# Fitting a nanobody to a helical face of a DUF1476 protein

This site posed a problem of mixed chemistry. On the target, a DUF1476 domain-containing protein from Rhizobiaceae, exposed valines and phenylalanines lay among lysines, arginines and glutamates. A binder had to cover the greasy patches without stranding the neighbouring charges.

Target sequence: MTALKKRAQALENQFARQAEIQFKARVRGSKMVGRWAAYTMGLDDVEAYARTVAVKQVVEPHRLLEQLRQDFSSAGVAVSDADIDSRIHQFIEQATDEIFAGQ

Starting nanobody: QVQLVETGGGLVQAGGSLRLSCAASGNTSGIFLMGWFRQAPGKQRELVAAILSNGKTVYADSVKGRFTISRDNTKGSVYLQMNSLKPEDTAVYYCAAFKETPSDNVDIYWGRGTQVTVSS

Predicted complex (target, then binder):
């Protein structure tokens, strides 16, 4: 009984750690996306904008592209949905690689 | 280390109001978002409302127009005014704080939660 409970707890801890790493990778990657977008729009406070993008990835990840499109449009900058999507994938993949390499 | 303490939960009849409070203490530098999540039995924890350090707010669609998040910048406290409460709002409500780390990561701190029960 005690040994079985310890093994079950170890598996739960491993799954929690994996999810935490994936979460950190998504946040790190979305901050990279935010910096790229802020530079593209010529915003003054790049890090403040990157934080809003990271929050969007955490809160409503399925609406991240829509938010970026709206922000580009509001800034008068033409960036296609395809380019936005490509940057999101590129940076999240890069961040994932960086987090796992530092593991 | 950040500690979050929720208050203001309780039992209320449908149509009623409650105000939740969250006090943050400890090393609060680097917190860029505070907000409220909720979890009903057998369901996933979901966002209710959040407020960023720049004042921007975010709401779940299910609570827009009924709930208002606010912050006391002096105390670093966050409040959730919940009006027109419905039985489906019944859940444990958790305060959350998102804190940046030096390595471009985010730590999330959770309070213990406060029970909100809306009777029909």
């Amino acid at each position: 009984m005690t040994a079985l409970k310890k093994r079950a707890q170890a598996l739960e801890n491993q799954f929690a750690r994996q999810a935490e790493i994936q979460f950190k990778a998504r946040v790190r990657g979305s901050k990279m996306v935010g910096r790229w977008a802020a530079y593209t729009m010529g915003l003054d406070d790049v890090e403040a904008y990157a934080r809003t993008v990271a929050v969007k990835q955490v809160v409503e990840p399925h609406r991240l592209l829509e938010q970026l499109r709206q922000d580009f449009s509001s800034a008068g900058v033409a960036v296609s949905d395809a380019d936005i999507d490509s940057r999101i994938h590129q940076f999240i993949e890069q961040a994932t690689d960086e987090i796992f390499a530092g593991q | 280390q950040v500690q979050l303490v929720e208050t203001g939960g309780g039992l209320v009849q449908a149509g009623g109001s409650l105000r939740l409070s969250c006090a943050a203490s400890g090393n609060t530098s680097g917190i860029f978002l505070m907000g409220w999540f909720r979890q009903a039995p057998g369901k996933q924890r979901e966002l209710v409302a959040a407020i960023l350090s720049n004042g921007k707010t975010v709401y779940a669609d299910s609570v827009k127009g009924r709930f208002t998040i606010s912050r006391d910048n002096t105390k670093g406290s966050v409040y959730l005014q919940m009006n027109s409460l419905k039985p489906e709002d019944t859940a444990v409500y958790y305060c959350a704080a998102f804190k940046e780390t030096p390595s471009d990561n985010v730590d999330i701190y959770w309070g213990r939660g406060t029970q909100v029960t809306v009777s029909s």

All structures were modelled, and computation rather than experiment decided whether a change helped, hurt or preserved binding. Each mutant was built on the incumbent, the best design so far, and compared with it. Replacements always refer to the binder, and numbering is sequential rather than by an antibody scheme.

## F98→W and I108→L

In CDR3, F98 rested against target V58, and I108 against target F23. Replacing both was predicted to strengthen binding greatly, making this mutant the incumbent. W98 spanned target F23, V55 and V58, while L108 stayed on F23. The larger indole plausibly covered more hydrophobic surface, although neither replacement was tested alone.

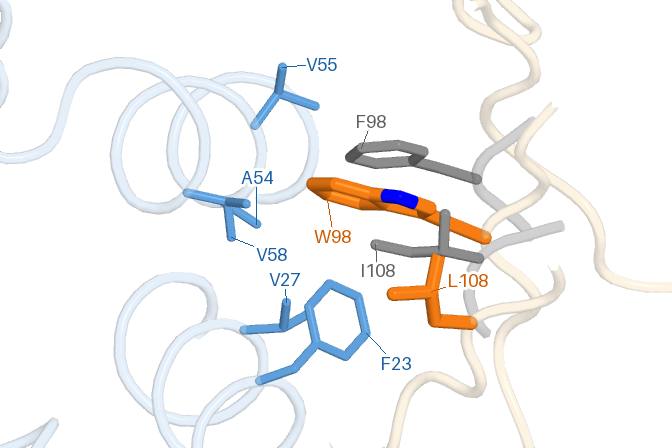
F98→W and I108→L near target F23, V55 and V58, with old side chains gray, new ones orange and target residues blue. Here and below, any dashes link polar atoms that lie close in one sampled model; the description keeps to bonds found in a majority of the models.

## L52→N, N54→I and N105→F

In CDR2, L52 lay against target R51, T52 and V55, and N54 grazed target A48. In CDR3, N105 hydrogen-bonded to target R28. The mutant came out far behind in the prediction. No reliable binding arrangement emerged; losing leucine's nonpolar contact or the hydrogen bond might have contributed.

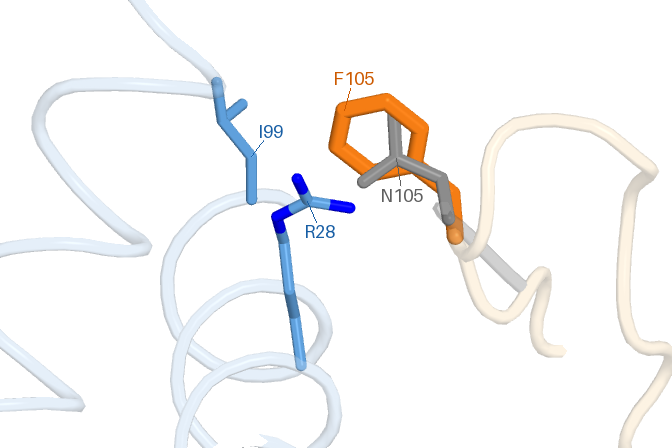
N105→F with target R28 and I99.

## L33→A and N54→R

L33 in CDR1 touched target V55, while N54 only skimmed target A48. These replacements were expected to reduce affinity sharply. R54 formed a salt bridge with target D45, but A33 hardly reached V55, and binder W98 and V106 left target F23. An added ion pair apparently could not offset poorer hydrophobic coverage.

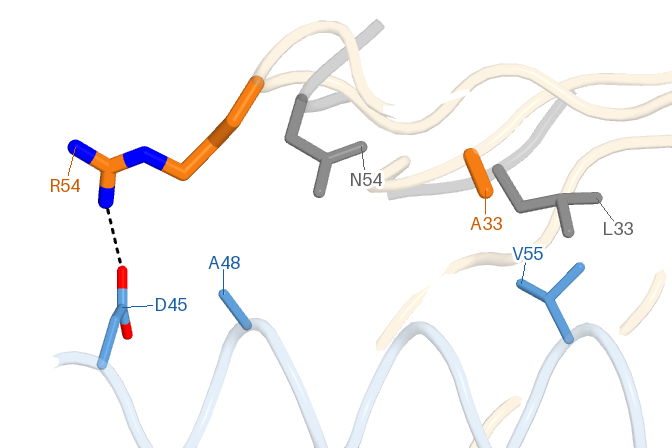
L33→A and N54→R with target D45, A48 and V55.

## V58→S

Binder V58 in CDR2 made only glancing contact with target V55. Serine was predicted to be helpful and was carried forward. The nanobody shifted: S58 nestled against target V55 and V59 and hydrogen-bonded to E60, while W98 left target V55 and V58. A small hydroxyl-bearing residue probably suited this border between valines and a carboxylate.

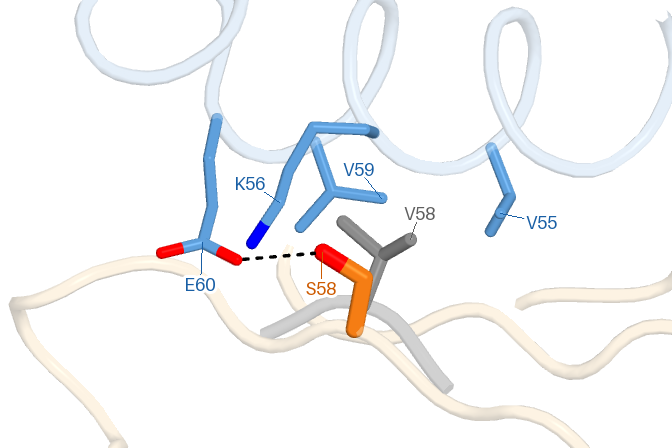
V58→S near target V55, V59 and E60, with the old binder superimposed on the new pose.

## F32→Y and S58→T

F32 in CDR1 contacted target V27 and R51, and S58 held its bond to target E60. Together these conservative replacements were predicted to weaken binding severely. The model found no dependable pose. Tyrosine's added hydroxyl or threonine's added methyl may have fitted poorly, but their effects could not be separated.

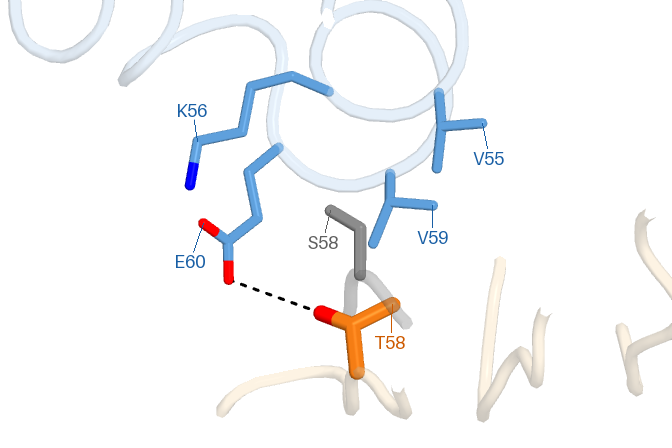
S58→T with target V55, K56, V59 and E60.

## S58→G and E100→T

S58 bonded to target E60, while E100 in CDR3 formed salt bridges with target K31 and R51, close to the like-charged E47. The prediction put this mutant far behind, with no trustworthy complex. Glycine lacks the hydroxyl and threonine the charge, so either loss could have mattered.

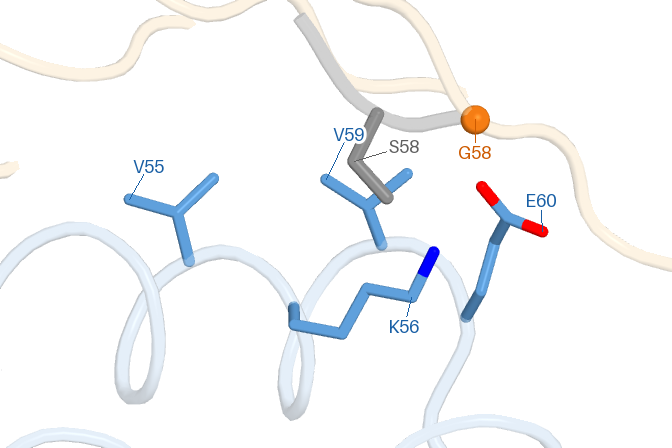
S58→G with target V55, K56, V59 and E60.

## L52→F and D107→N

L52 sat against target R51, T52 and V55, whereas D107 in CDR3 merely brushed target K24. Expected affinity fell steeply, and the pose was uncertain. A rigid ring may not have fitted leucine's space, though neutralising an aspartate near a lysine could also have hurt.

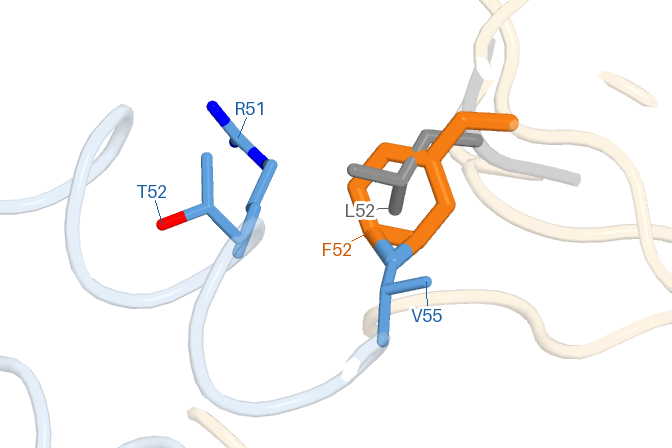
L52→F with target R51, T52 and V55.

## Y59→P and D104→W

Y59 in CDR2 lightly touched target V59 and E60, and D104 in CDR3 paired with target R35. The combination was predicted to be very harmful. W104 lay against target R35 and E47, P59 made no lasting contact, and the binder shifted, drawing L52 off target R51 and T52. Proline may have distorted its strand, or tryptophan's bulk may have displaced the nanobody.

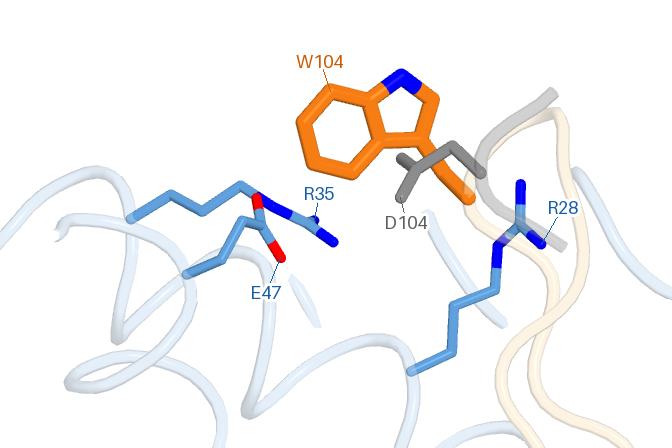
D104→W with target R28, R35 and E47.

## A50→F and Y59→I

Both CDR2 residues had marginal contacts, A50 with target V55 and V59, and Y59 with target V59 and E60. This mutant came out well behind in the prediction and had no credible docked structure. Perhaps phenylalanine needed more room than alanine's position offered.

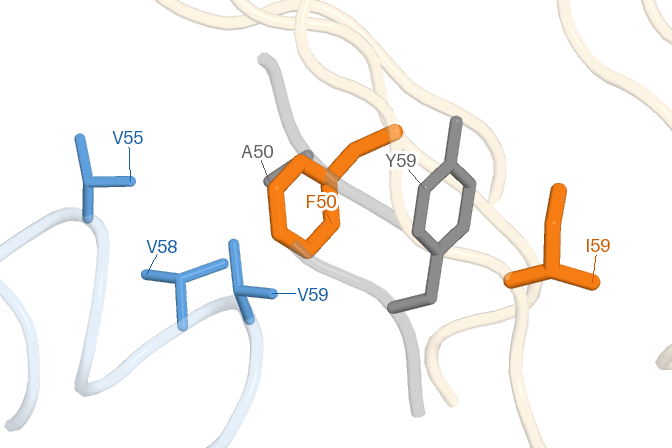
A50→F and Y59→I with target V55, V58 and V59.

## S58→G, N105→Y and L108→Q

S58 and N105 hydrogen-bonded to target E60 and R28, respectively, and L108 now lay along target E20 and K24. Binding was predicted to weaken greatly. G58 had no persistent contact, Y105 leaned on R28 without the hydrogen bond, and Q108 only grazed target F23. Binder F32 and L52 also lost contacts, suggesting a generally looser fit.

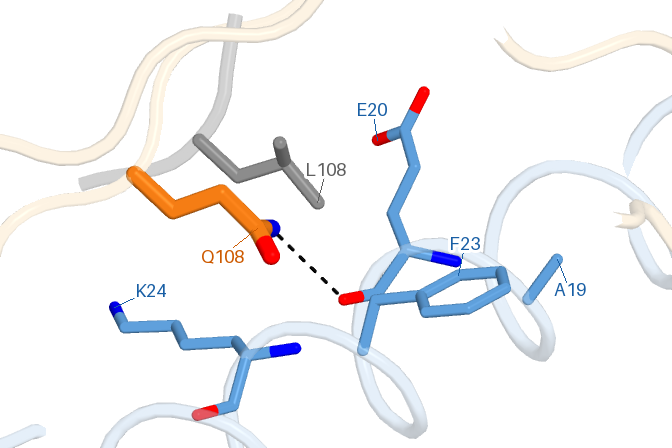
L108→Q with target A19, E20, F23 and K24.

## S58→G

Here only S58 changed, the residue touching target V55, V59 and E60. This replacement was expected to reduce affinity substantially. Glycine retained just a faint contact with V59, so serine's hydrogen bond and close fit were the likely losses. That alone could account for the earlier mutants containing G58.

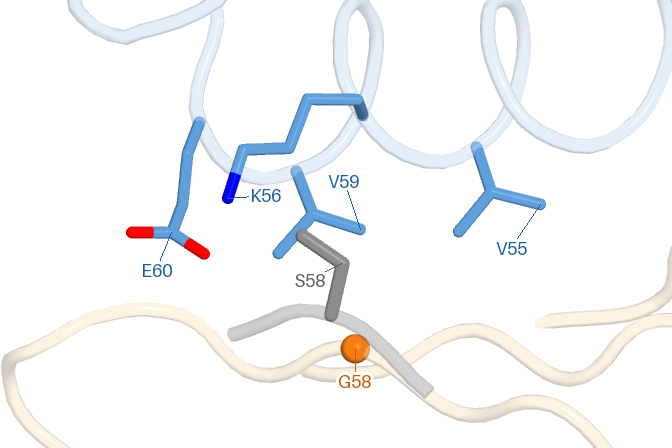
S58→G with target V55, K56, V59 and E60.

## S58→G, S103→G and L108→I

S58 engaged target V55, V59 and E60, S103 in CDR3 had no consistent partner, and L108 met target E20 and K24. The mutant trailed by a wide margin in the prediction. I108 preserved leucine's contacts and G103 remained unengaged, leaving the missing serine at 58 as the simplest explanation.

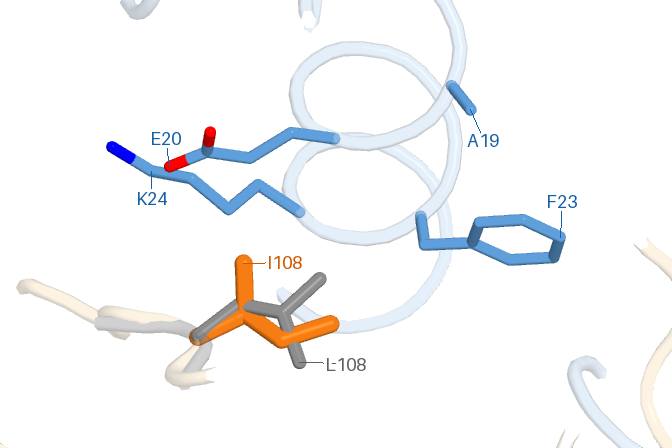
L108→I with target A19, E20, F23 and K24.

## L33→M, T57→S and D104→N

L33 touched target V55, T57 in CDR2 had no stable contact, and D104 formed a salt bridge with target R35. The set was expected to enhance affinity and became the incumbent. M33 reached both V55 and V58 of the target, S57 remained unengaged, and N104 gave up the bridge, only skimming target R28. Methionine's flexible reach was a plausible benefit, but it was not tested separately.

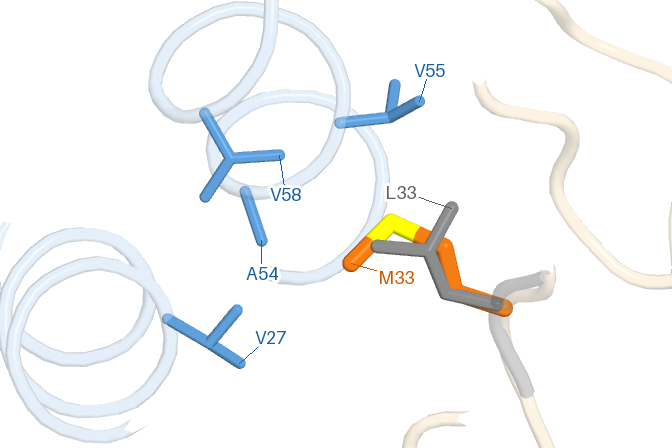
L33→M with target V27, A54, V55 and V58.

## I31→V, N104→G and N105→G

I31 in CDR1 made no regular contact, N104 grazed target R28, and N105 hydrogen-bonded to it. These replacements were predicted to be harmless but no real advance, so the incumbent stayed. The bond to R28 disappeared, while M33 gained target V27 and W98 hydrogen-bonded to the backbone of target F23. Either those gains compensated or the asparagines contributed little.

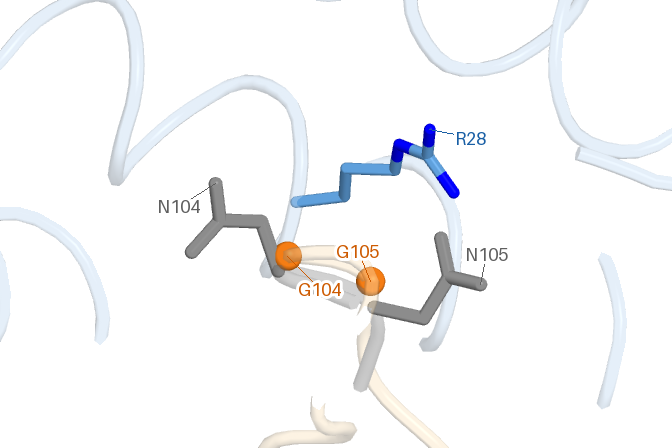
N104→G and N105→G with target R28.

## F32→Q and Y59→L

F32 covered target V27 and R51, while Y59 brushed target V59 and E60. The prediction was for much weaker binding. L59 kept tyrosine's light contacts, but Q32 retained only R51. Binder W98 also lost target V27, and M33 lost target V58. A polar amide probably replaced the aromatic ring poorly, although Y59→L may have contributed.

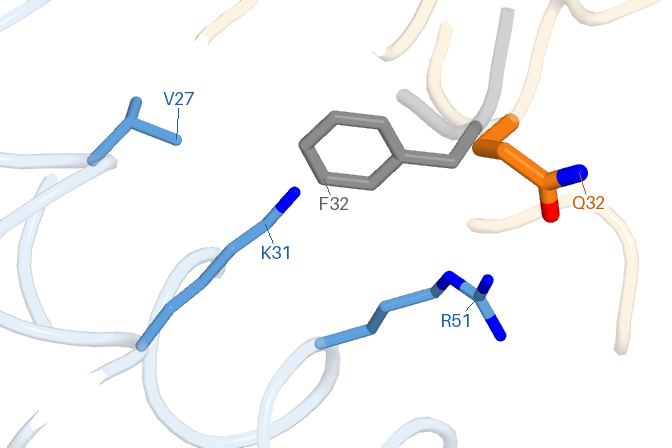
F32→Q with target V27, K31 and R51.

## L52→R, S58→G and Y59→D

L52 contacted target R51, T52 and V55, S58 bonded to target E60, and Y59 lightly met target V59 and E60. The trio was predicted to be strongly harmful. R52 hydrogen-bonded to target T52 and the A48 backbone, but the serine bond vanished, as did binder D61's bridge to target R63. G58 could explain the result; placing R52 beside target R51 and D59 beside target E60 may have added repulsion.

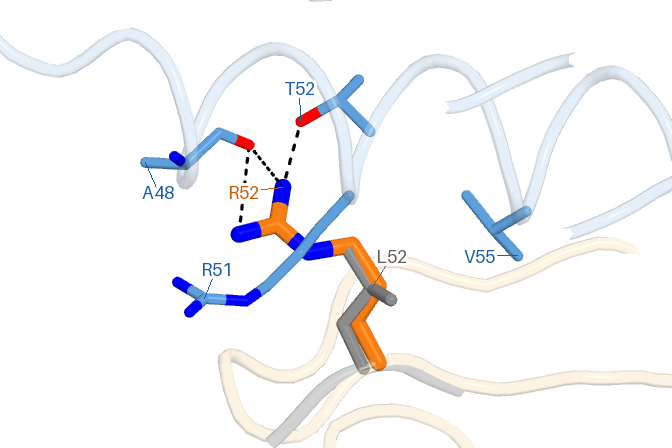
L52→R with target A48, R51, T52 and V55.

## The final design

The best design carried L33→M, T57→S, V58→S, F98→W, D104→N and I108→L. It came out far ahead of the start in the prediction, with a confidently modelled interface.

Final nanobody: QVQLVETGGGLVQAGGSLRLSCAASGNTSGIFMMGWFRQAPGKQRELVAAILSNGKSSYADSVKGRFTISRDNTKGSVYLQMNSLKPEDTAVYYCAAWKETPSNNVDLYWGRGTQVTVSS

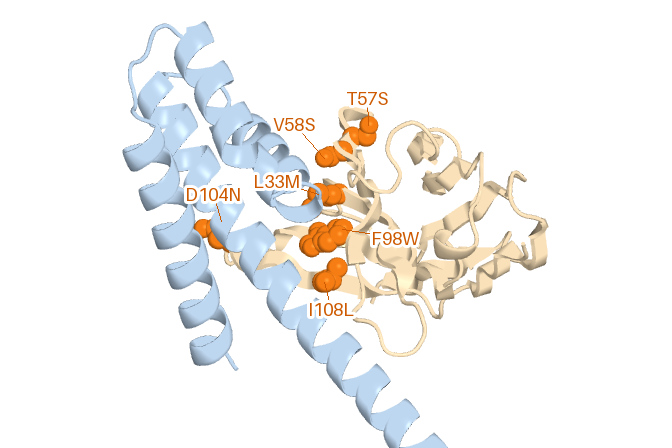
The final complex, with the target pale blue, the binder pale orange and side chains that differ from the start as orange spheres.

## What this target wants

The predictions favored hydrophobic coverage of target F23, V27, V55, V58 and V59. On the binder, this came from aromatic F32 and W98 and aliphatic M33, L52 and V106, supported by framework F37 and L47. L108 supplied a nonpolar side chain along target E20 and K24.

The clearest single preference was serine at binder position 58, small and able to hydrogen-bond to target E60. It outperformed both valine and glycine in the predictions. Acidic E100 paired with target K31 and R51, though its value was never isolated, whereas the polar contacts of binder positions 104 and 105 appeared dispensable.

The predictions argued most directly against glycine at 58. More tentatively, because these changes came in combinations, they disfavored shrinking binder residue 33, enlarging 50, and replacing F32, L52 or Y59. New salt bridges or hydrogen bonds elsewhere did not rescue mutants that had given up hydrophobic coverage or the serine.